Mutating an antibody Fv against the designed protein 2DS25.1

The target was the computationally designed protein 2DS25.1: DEEEIQKAIEELLRKGVSEEEAAIIIVQRFNVAVVVVVQDERQAKHISEYIRRYIPEADVILFANIVVIKVETHELRKRVWEAAQKAY

The starting Fv, numbered sequentially along each chain, was: VH: EVQLVESGGGLVQPGGSLRLSCAASGFTISDYVIHWVRQAPGKGLEWVAGINPGDGDTYYADSVKGRFTISADTSKNTAYLQMNSLRAEDTAVYYCARSVPEAPTVFLYWGQGTLVTVSS VL: DIQMTQSPSSLSASVGDRVTITCRASQDISRALAWYQQKPGKAPKLLISWALTLLSGVPSRFSGSGSGTDFTLTISSLQPEDFATYYCQQLYSMYATFGQGTKVEIK

Folding the sequences together gives this model.
Amino acid sequence: DEEEIQKAIEELLRKGVSEEEAAIIIVQRFNVAVVVVVQDERQAKHISEYIRRYIPEADVILFANIVVIKVETHELRKRVWEAAQKAY
Amino acid sequence: EVQLVESGGGLVQPGGSLRLSCAASGFTISDYVIHWVRQAPGKGLEWVAGINPGDGDTYYADSVKGRFTISADTSKNTAYLQMNSLRAEDTAVYYCARSVPEAPTVFLYWGQGTLVTVSS
Amino acid sequence: DIQMTQSPSSLSASVGDRVTITCRASQDISRALAWYQQKPGKAPKLLISWALTLLSGVPSRFSGSGSGTDFTLTISSLQPEDFATYYCQQLYSMYATFGQGTKVEIK
């Protein structure tokens, strides 16, 4: 699952799909809560650490400057969405 | 750099015809969905038509069905909107936009628009 | 057919204010919503899309919330460059449907 998401991101970027469009596709294809694309990897790491601290139920996948966040329930999806915005 | 450049707008009389062009650069249009979205002066956004040049599927808003035809020429990397039987209410800035087939209604890239005025 | 209703149609606020714009869908669209900013004479700019894809080049003061039928766009500290019209758009169906827009004016 994590490997599938990482491979999909790599393939989309290799095909010339923009990072922002790839994020949109990953959300839809893998039914993840949110994907965040930032300008640098330090910011991506910060966001991933914030989410892991405040929503330990979340599966967080860090791919360079892209953060993929997956949770199991609709309630957690809302919390993740709000938390990602605060960390941004 | 992804760019979409619209052209072909102008002044036309009611009942007339006009063809808009959307020249794409920085990407291959057959890999994407190309749309026209219009905005009447002082009004909101209205989606008009879309084409997936890769499979040839086309989609139209009810307000333009039978009068407008969207097409693409992949060899020129350009999409077109043929507008026939124009009415005053078709007056608008027409934007070209790109989406990916996997999320066909999310418009991340837009052109700057071309003005169509339908007036006596 | 999915109808998108924005409120307010316009508002005025001071630099530094927190501004909230709402969008209501006529049916449950889950999180399938996008927000656009449009400045006079320019094409719309995507701010927030489905499942909260935070995009590079969008200031962090912009945030979205909501699910189902009720959605909000919040600007946490209004800046002079935020003078614009904002549109919501449902992404649930194959046809794009926009709200009627909210014009934000700086006092």

All structures and binding effects were predicted by computer, and none was measured.

The first mutant, VL L52A, was predicted to perform far worse against the target than the starting Fv, which remained the current lead. L52, in CDR-L2, had packed against target V34, W81 and Q85, and the mutant could not be placed reliably. Alanine is much shorter than leucine and probably left this largely hydrophobic patch uncovered, with nothing to compensate.

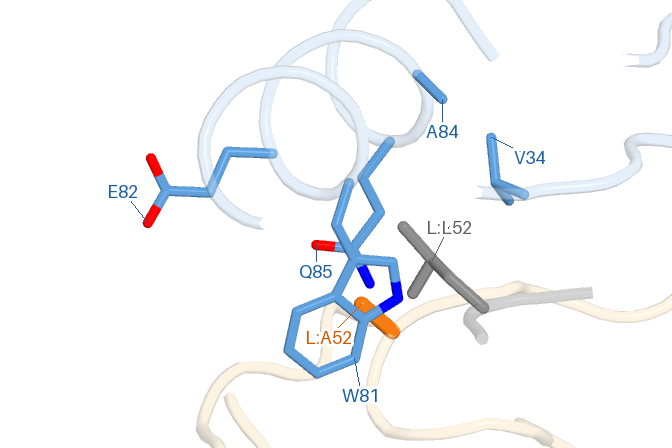
VL L52A laid onto the starting pose near target V34, W81 and Q85, with the old side chain gray, the new one orange and target residues blue. In every panel, a dashed line is a polar contact in that particular model; the discussion ignores those that don't recur across predictions.

Once VH A103S+P104D and VL L52A were made together, the predicted interaction was severely undermined. In CDR-H3, A103 had only grazed target I24 and Q28, and P104 had made no steady contact. The binding mode was again uncertain, so these two polar replacements had not made up for the missing leucine.

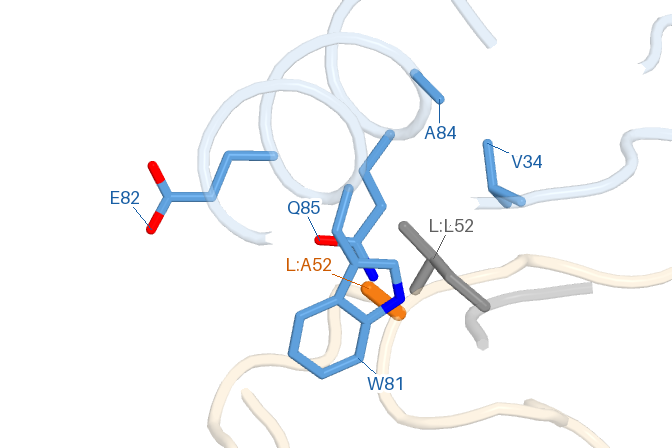
VL L52A laid onto the starting pose, beside target V34, W81 and Q85.

After VH V33I+P104D and VL L52A, the modelled interface was plausibly less stable than that of the current lead. Neither V33, in CDR-H1, nor P104 had been in steady contact with the target. The lost L52 packing was thus the most evident liability, although no dependable structure emerged to confirm it.

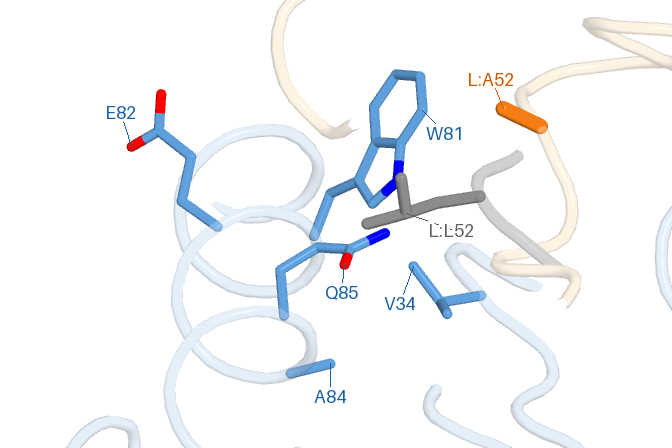
VL L52A with target V34, W81, A84 and Q85.

For VH V100I with VL L55R+S56T, the computed consequence was a loss of binding. V100, in CDR-H3, had rested on target E21 and I25. In CDR-L2, L55 had leaned on target E20, while S56 made only glancing contacts. All three replacements added bulk, but with the pose unresolved, crowding remained a conjecture.

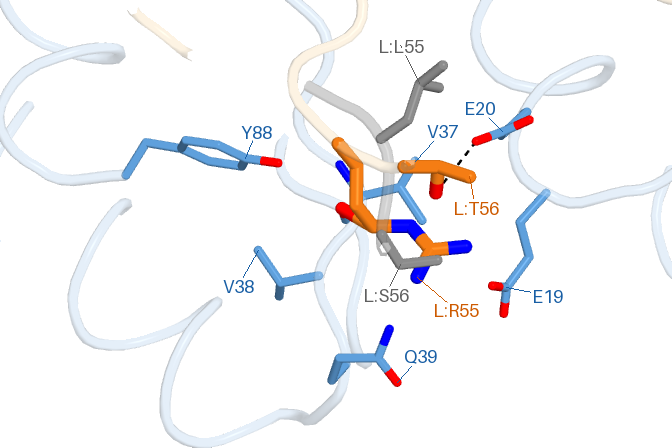
VL L55R+S56T near target E20, V37, Q39 and Y88.

What VH V106L+Y109Q and VL L54T did was sharply reduce predicted binding. In CDR-H3, V106 had covered target I24 and Y109 had lain against target E21. VL L54 had packed on target V36 and Y88 while pairing its backbone with V37. No trustworthy complex was obtained. Smaller, more polar threonine may have suited this hydrophobic site poorly, though its effect was not isolated.

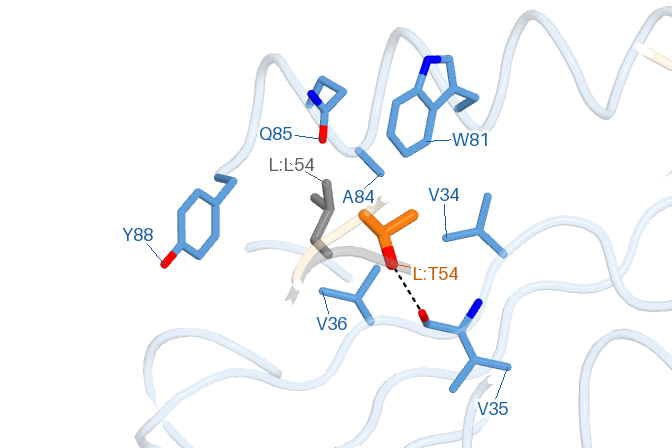
VL L54T among target V34, V36, W81 and Y88.

The mutant carrying VH P53T and VL L52G+Y92L was built from the current lead and was predicted to be much the weaker binder. P53 in CDR-H2 and Y92 in CDR-L3 had lacked steady target contacts. Glycine removed the whole side chain that had met target V34, W81 and Q85 and may also have loosened the loop. The model settled on no convincing arrangement.

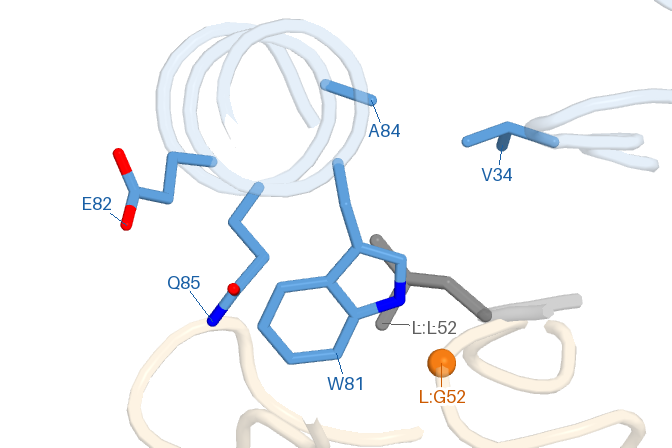
VL L52G facing target V34, W81 and Q85.

Against the target, VH V100I+Y109H with VL L54F performed worse than the current lead in the prediction. The mutations altered two VH residues lying on target E21 and put a rigid ring where VL L54 had met target V36 and Y88. Keeping position 54 hydrophobic was not enough in this combination, but the uncertain pose left the cause open.

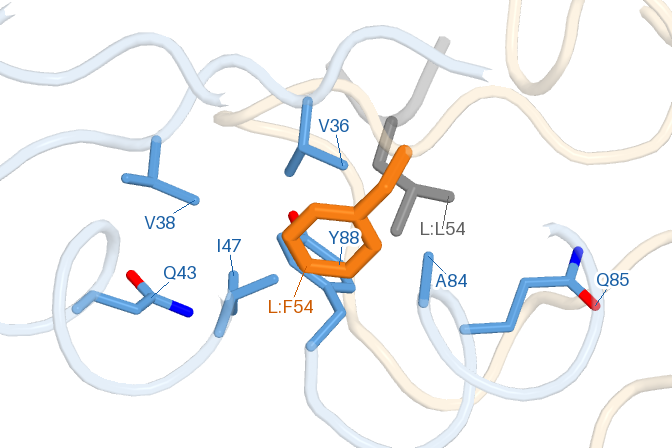
VL L54F laid onto the starting pose, near target V36, A84, Q85 and Y88.

With VH L108F+Y109F and VL S56G in place, the predicted interaction was preserved at about the level of the current lead. VH F108 packed against target E20 instead of E21, and F109 touched S18 as well as E21. VL G56 formed a backbone hydrogen bond with target V37, and VL L54 gained contacts with target V34, W81 and A84. These additions brought no clear advantage, and the mutations were not kept.

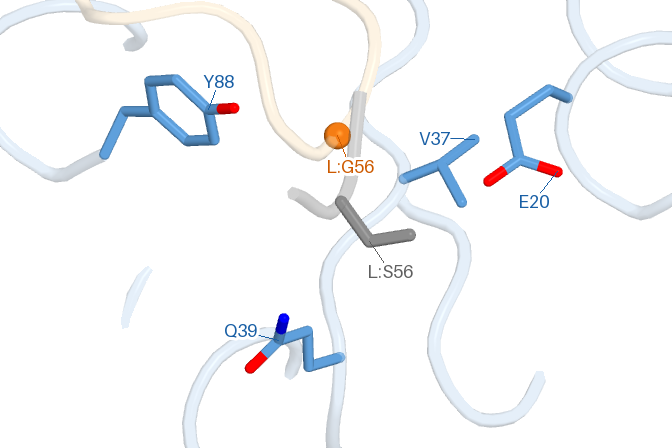
VL S56G near target E20, V37, Q39 and Y88.

Following VH P104D and VL A51M+L52A, the modelled interface was plausibly far more stable, and this mutant became the current lead. VL A52 gave up the leucine's contacts, packing instead on target V27 and forming a backbone hydrogen bond with V35. The small side chain may have let CDR-L2 settle along the target's strand. VH D104 gained a backbone hydrogen bond to target Q28. VL I48 now reached target W81, VL R31 packed on target R77, and VH A103 replaced E102 against target I25.

VL M51, like the alanine before it, only brushed target W81, so direct contact did not explain its role. L52A had fared badly alone and in both earlier combinations with P104D, suggesting that it needed M51 beside it, perhaps to reshape the loop. A51M was not tested alone, however, and the gain belonged to the combination.

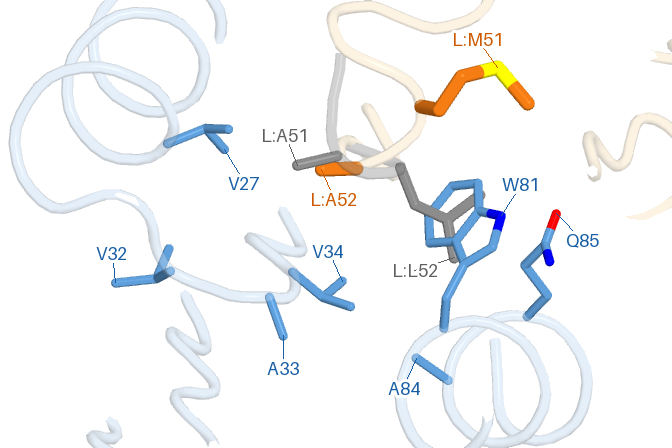
VL A51M+L52A with target V27, V34, W81 and Q85.

The predicted consequence of VH Y32N+R98K and VL L55R was a large loss. VH K98 kept the salt bridge to target E21, and VL R55 traded packing on target E20 for a salt bridge. However, VH N32 lost the tyrosine's faint contacts, and the VL framework lost I48 packing on target W81 and a backbone hydrogen bond from G64 to target Q85. An extra charge pair, often worth little on an exposed surface, apparently could not offset these losses.

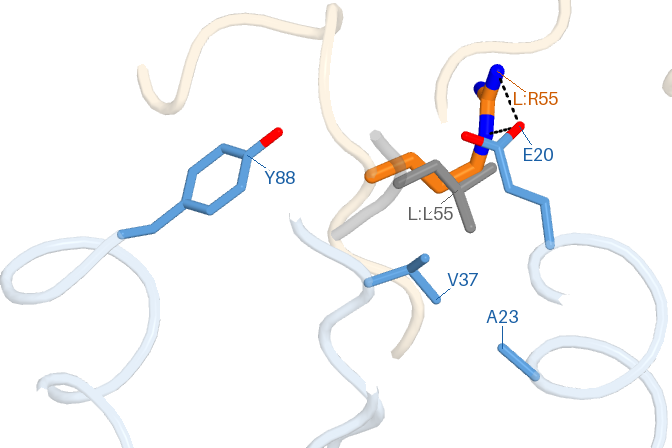
VL L55R beside target E20, A23, V37 and Y88.

VH Y109W essentially left predicted binding as it was, and the current lead stood. Tyrosine had hydrogen bonded to target S18 and packed on S18 and E21, whereas tryptophan retained only the E21 contact. Together with the earlier phenylalanine mutant, this suggested that the hydroxyl was dispensable and that several aromatic rings could serve here.

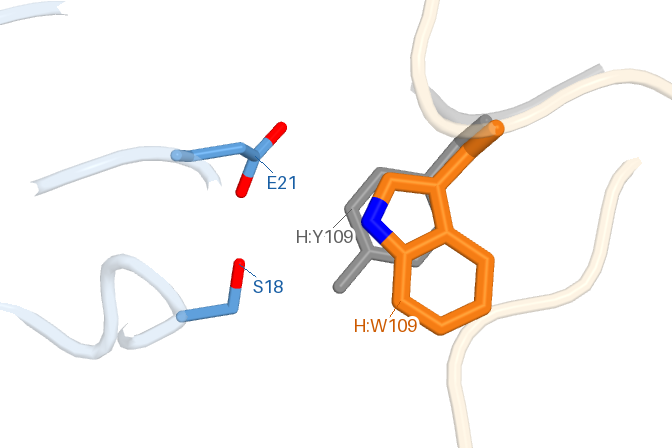
VH Y109W next to target S18 and E21.

Built from the current lead, VH Y32W+V106L with VL R31Y was the weaker binder in the model. VH W32 packed on target V17 and E21, and VH L106 stayed on target I24. In CDR-L1, tyrosine removed a positive charge near target R77 and bonded to target H74, but it gave up the arginine's hydrogen bonds to target N31 and the backbone of V32 and A33. That network may have been worth more than the relief of charge repulsion, though the mutations were not separated.

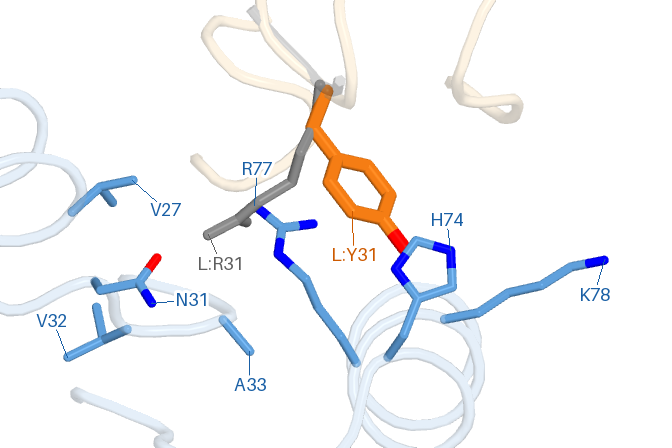
VL R31Y near target N31, V32, A33, H74 and R77.

VH R98F with VL S49P+T53H was predicted to perform far worse than the current lead, and its position on the target was unclear. Phenylalanine could not replace the salt bridge from R98 to target E21. VL S49 and T53 had made only light contacts, but proline restricts the backbone and histidine needs more room, so either might have disturbed CDR-L2.

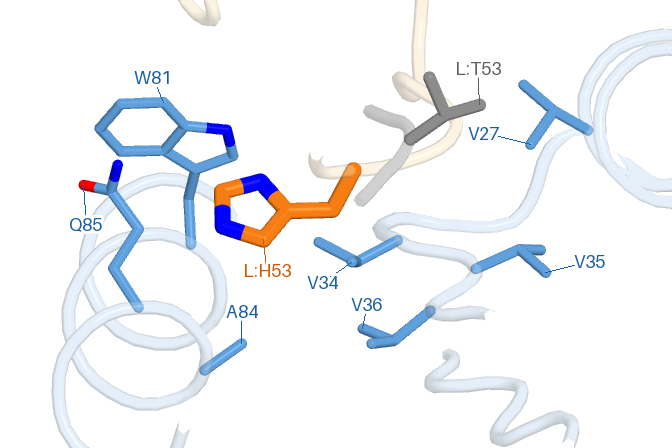
VL T53H near target V27, V34, V35 and W81.

Once VH A103S was made, the predicted interaction was strengthened, and this mutant became the current lead. Alanine had packed on target I25, whereas serine merely skimmed I24 and Q28. Its neighbours took up the hydrophobic surface: VH P101 reached target I25, and VH V100 and VL T53 reached target I24. Some contacts disappeared, including the bond from VH D104 to target Q28. The benefit was probably indirect, through better seating of CDR-H3 on the helix.

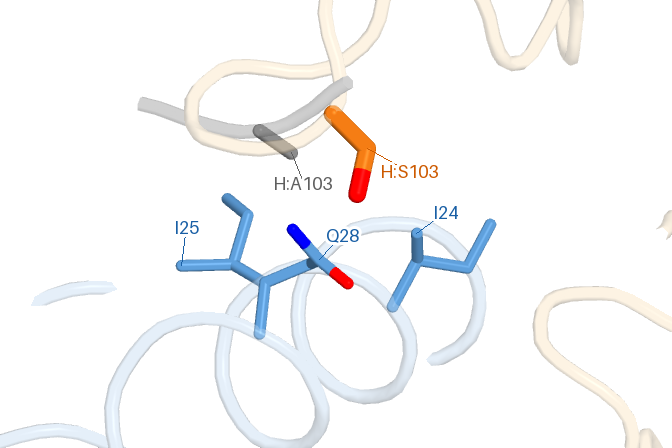
VH A103S with target I24, I25 and Q28.

The computed interface after VH R98M+S99D and VL L54V was plausibly far less stable, and no reliable geometry was found. Methionine removed the positive partner of target E21, and aspartate added a negative charge close to it. VL L54 by now packed on target V36, W81, A84, Q85 and Y88, a pocket that shorter valine would probably underfill. Any of the three could have contributed.

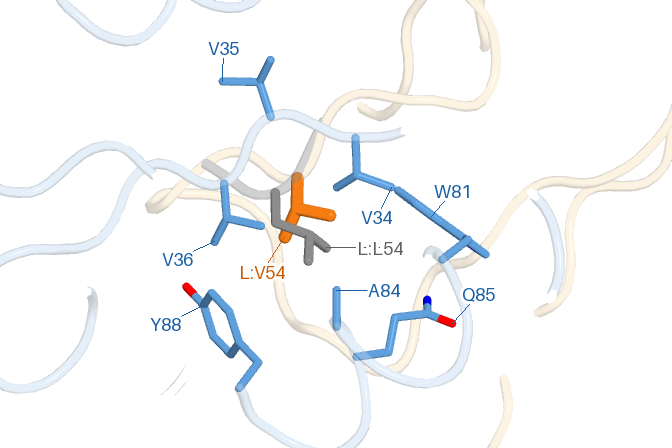
VL L54V among target V36, W81, A84, Q85 and Y88.

For VH E102D with VL M51N+T53S, the model indicated a large loss. VH D102 kept a salt bridge to target R29 but lost the glutamate's packing and backbone hydrogen bond with Q28. VL S53 no longer packed on target I24, and N51, like methionine, had little direct contact. Several more distant contacts also vanished. The shorter side chains may have loosened the fit of both loops.

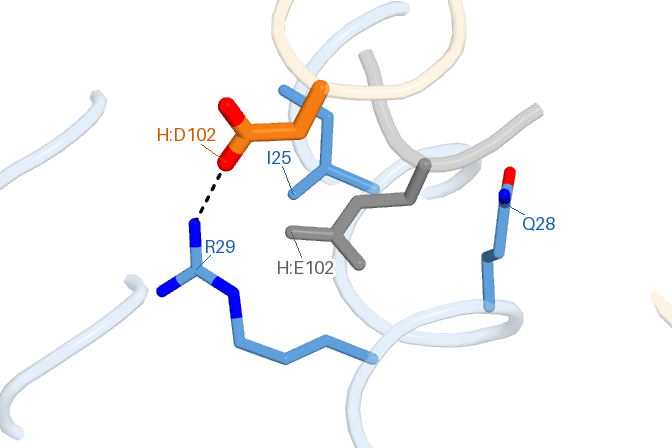
VH E102D near target I25, Q28 and R29.

What VH S99N did was reduce predicted binding. Serine and asparagine alike scarcely touched target E21, and the only change in contacts was new packing of VH P101 on that residue. The contacts therefore did not explain the loss.

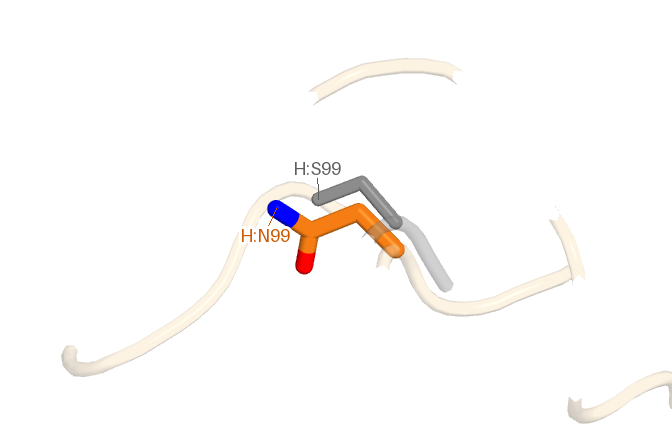
VH S99N, with no target residue close enough to be drawn.

The single mutant VH E102D, made from the current lead, was the weaker binder by prediction. Glutamate had engaged target Q28 and R29, whereas aspartate held no steady contact, although VH D104 now packed on target Q28. Both mutants containing D102 had lost its Q28 contacts, suggesting that side-chain length mattered as well as charge.

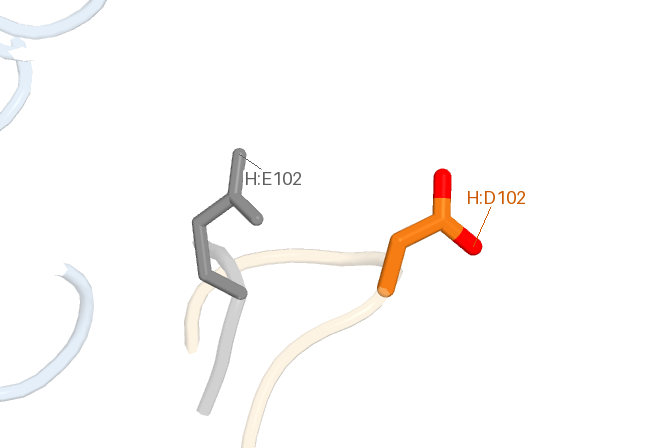
VH E102D, with the earlier binder laid onto the new pose and no target residue close enough to be drawn.

The best design overall carried VH A103S+P104D and VL A51M+L52A. Its interface was modelled with confidence, and it was predicted to bind far better than the starting Fv.

Its sequence was: VH: EVQLVESGGGLVQPGGSLRLSCAASGFTISDYVIHWVRQAPGKGLEWVAGINPGDGDTYYADSVKGRFTISADTSKNTAYLQMNSLRAEDTAVYYCARSVPESDTVFLYWGQGTLVTVSS VL: DIQMTQSPSSLSASVGDRVTITCRASQDISRALAWYQQKPGKAPKLLISWMATLLSGVPSRFSGSGSGTDFTLTISSLQPEDFATYYCQQLYSMYATFGQGTKVEIK

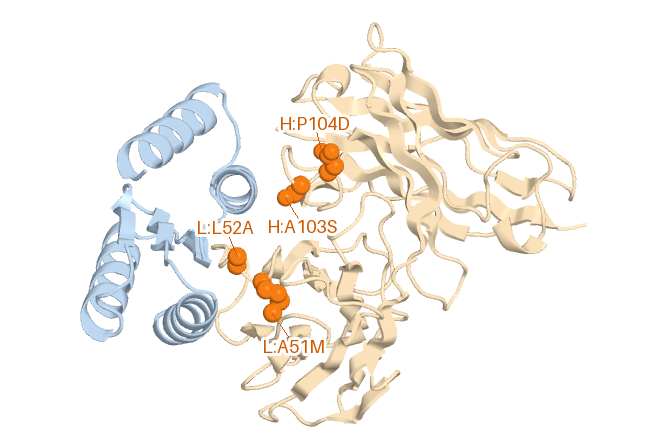
The whole final complex, with the target pale blue, the binder pale orange and side chains that differ from the start shown as orange spheres.

The predictions favored a binder that paired CDR-L2 with the exposed backbone of target V35 and V37 while covering the adjacent hydrophobic surfaces. Leucine at VL 54 filled the site between target V36, W81 and Y88, supported by framework contacts from VL I48 and S60. VL W50 covered target V27 and Q28. Alanine at VL 52 was favored only in the company of VL M51 and VH D104.

On the target helix bearing I24 and I25, the models favored nonpolar packing from VH V100, P101 and V106 and from VL T53, with serine at VH 103. Polar anchors surrounded this patch: arginine at VH 98 for target E21, glutamate at VH 102 for target Q28 and R29, and arginine at VL 31 for target N31 and the adjoining backbone. VH 109 tolerated different aromatic rings.

The predictions argued against trimming VL L52 alone, shortening VH E102 or placing asparagine at VH 99. On the less direct evidence of combined mutations, they also disfavored replacing VL L54, VL R31 or VH R98, and gave no support for trading established packing for an extra surface salt bridge.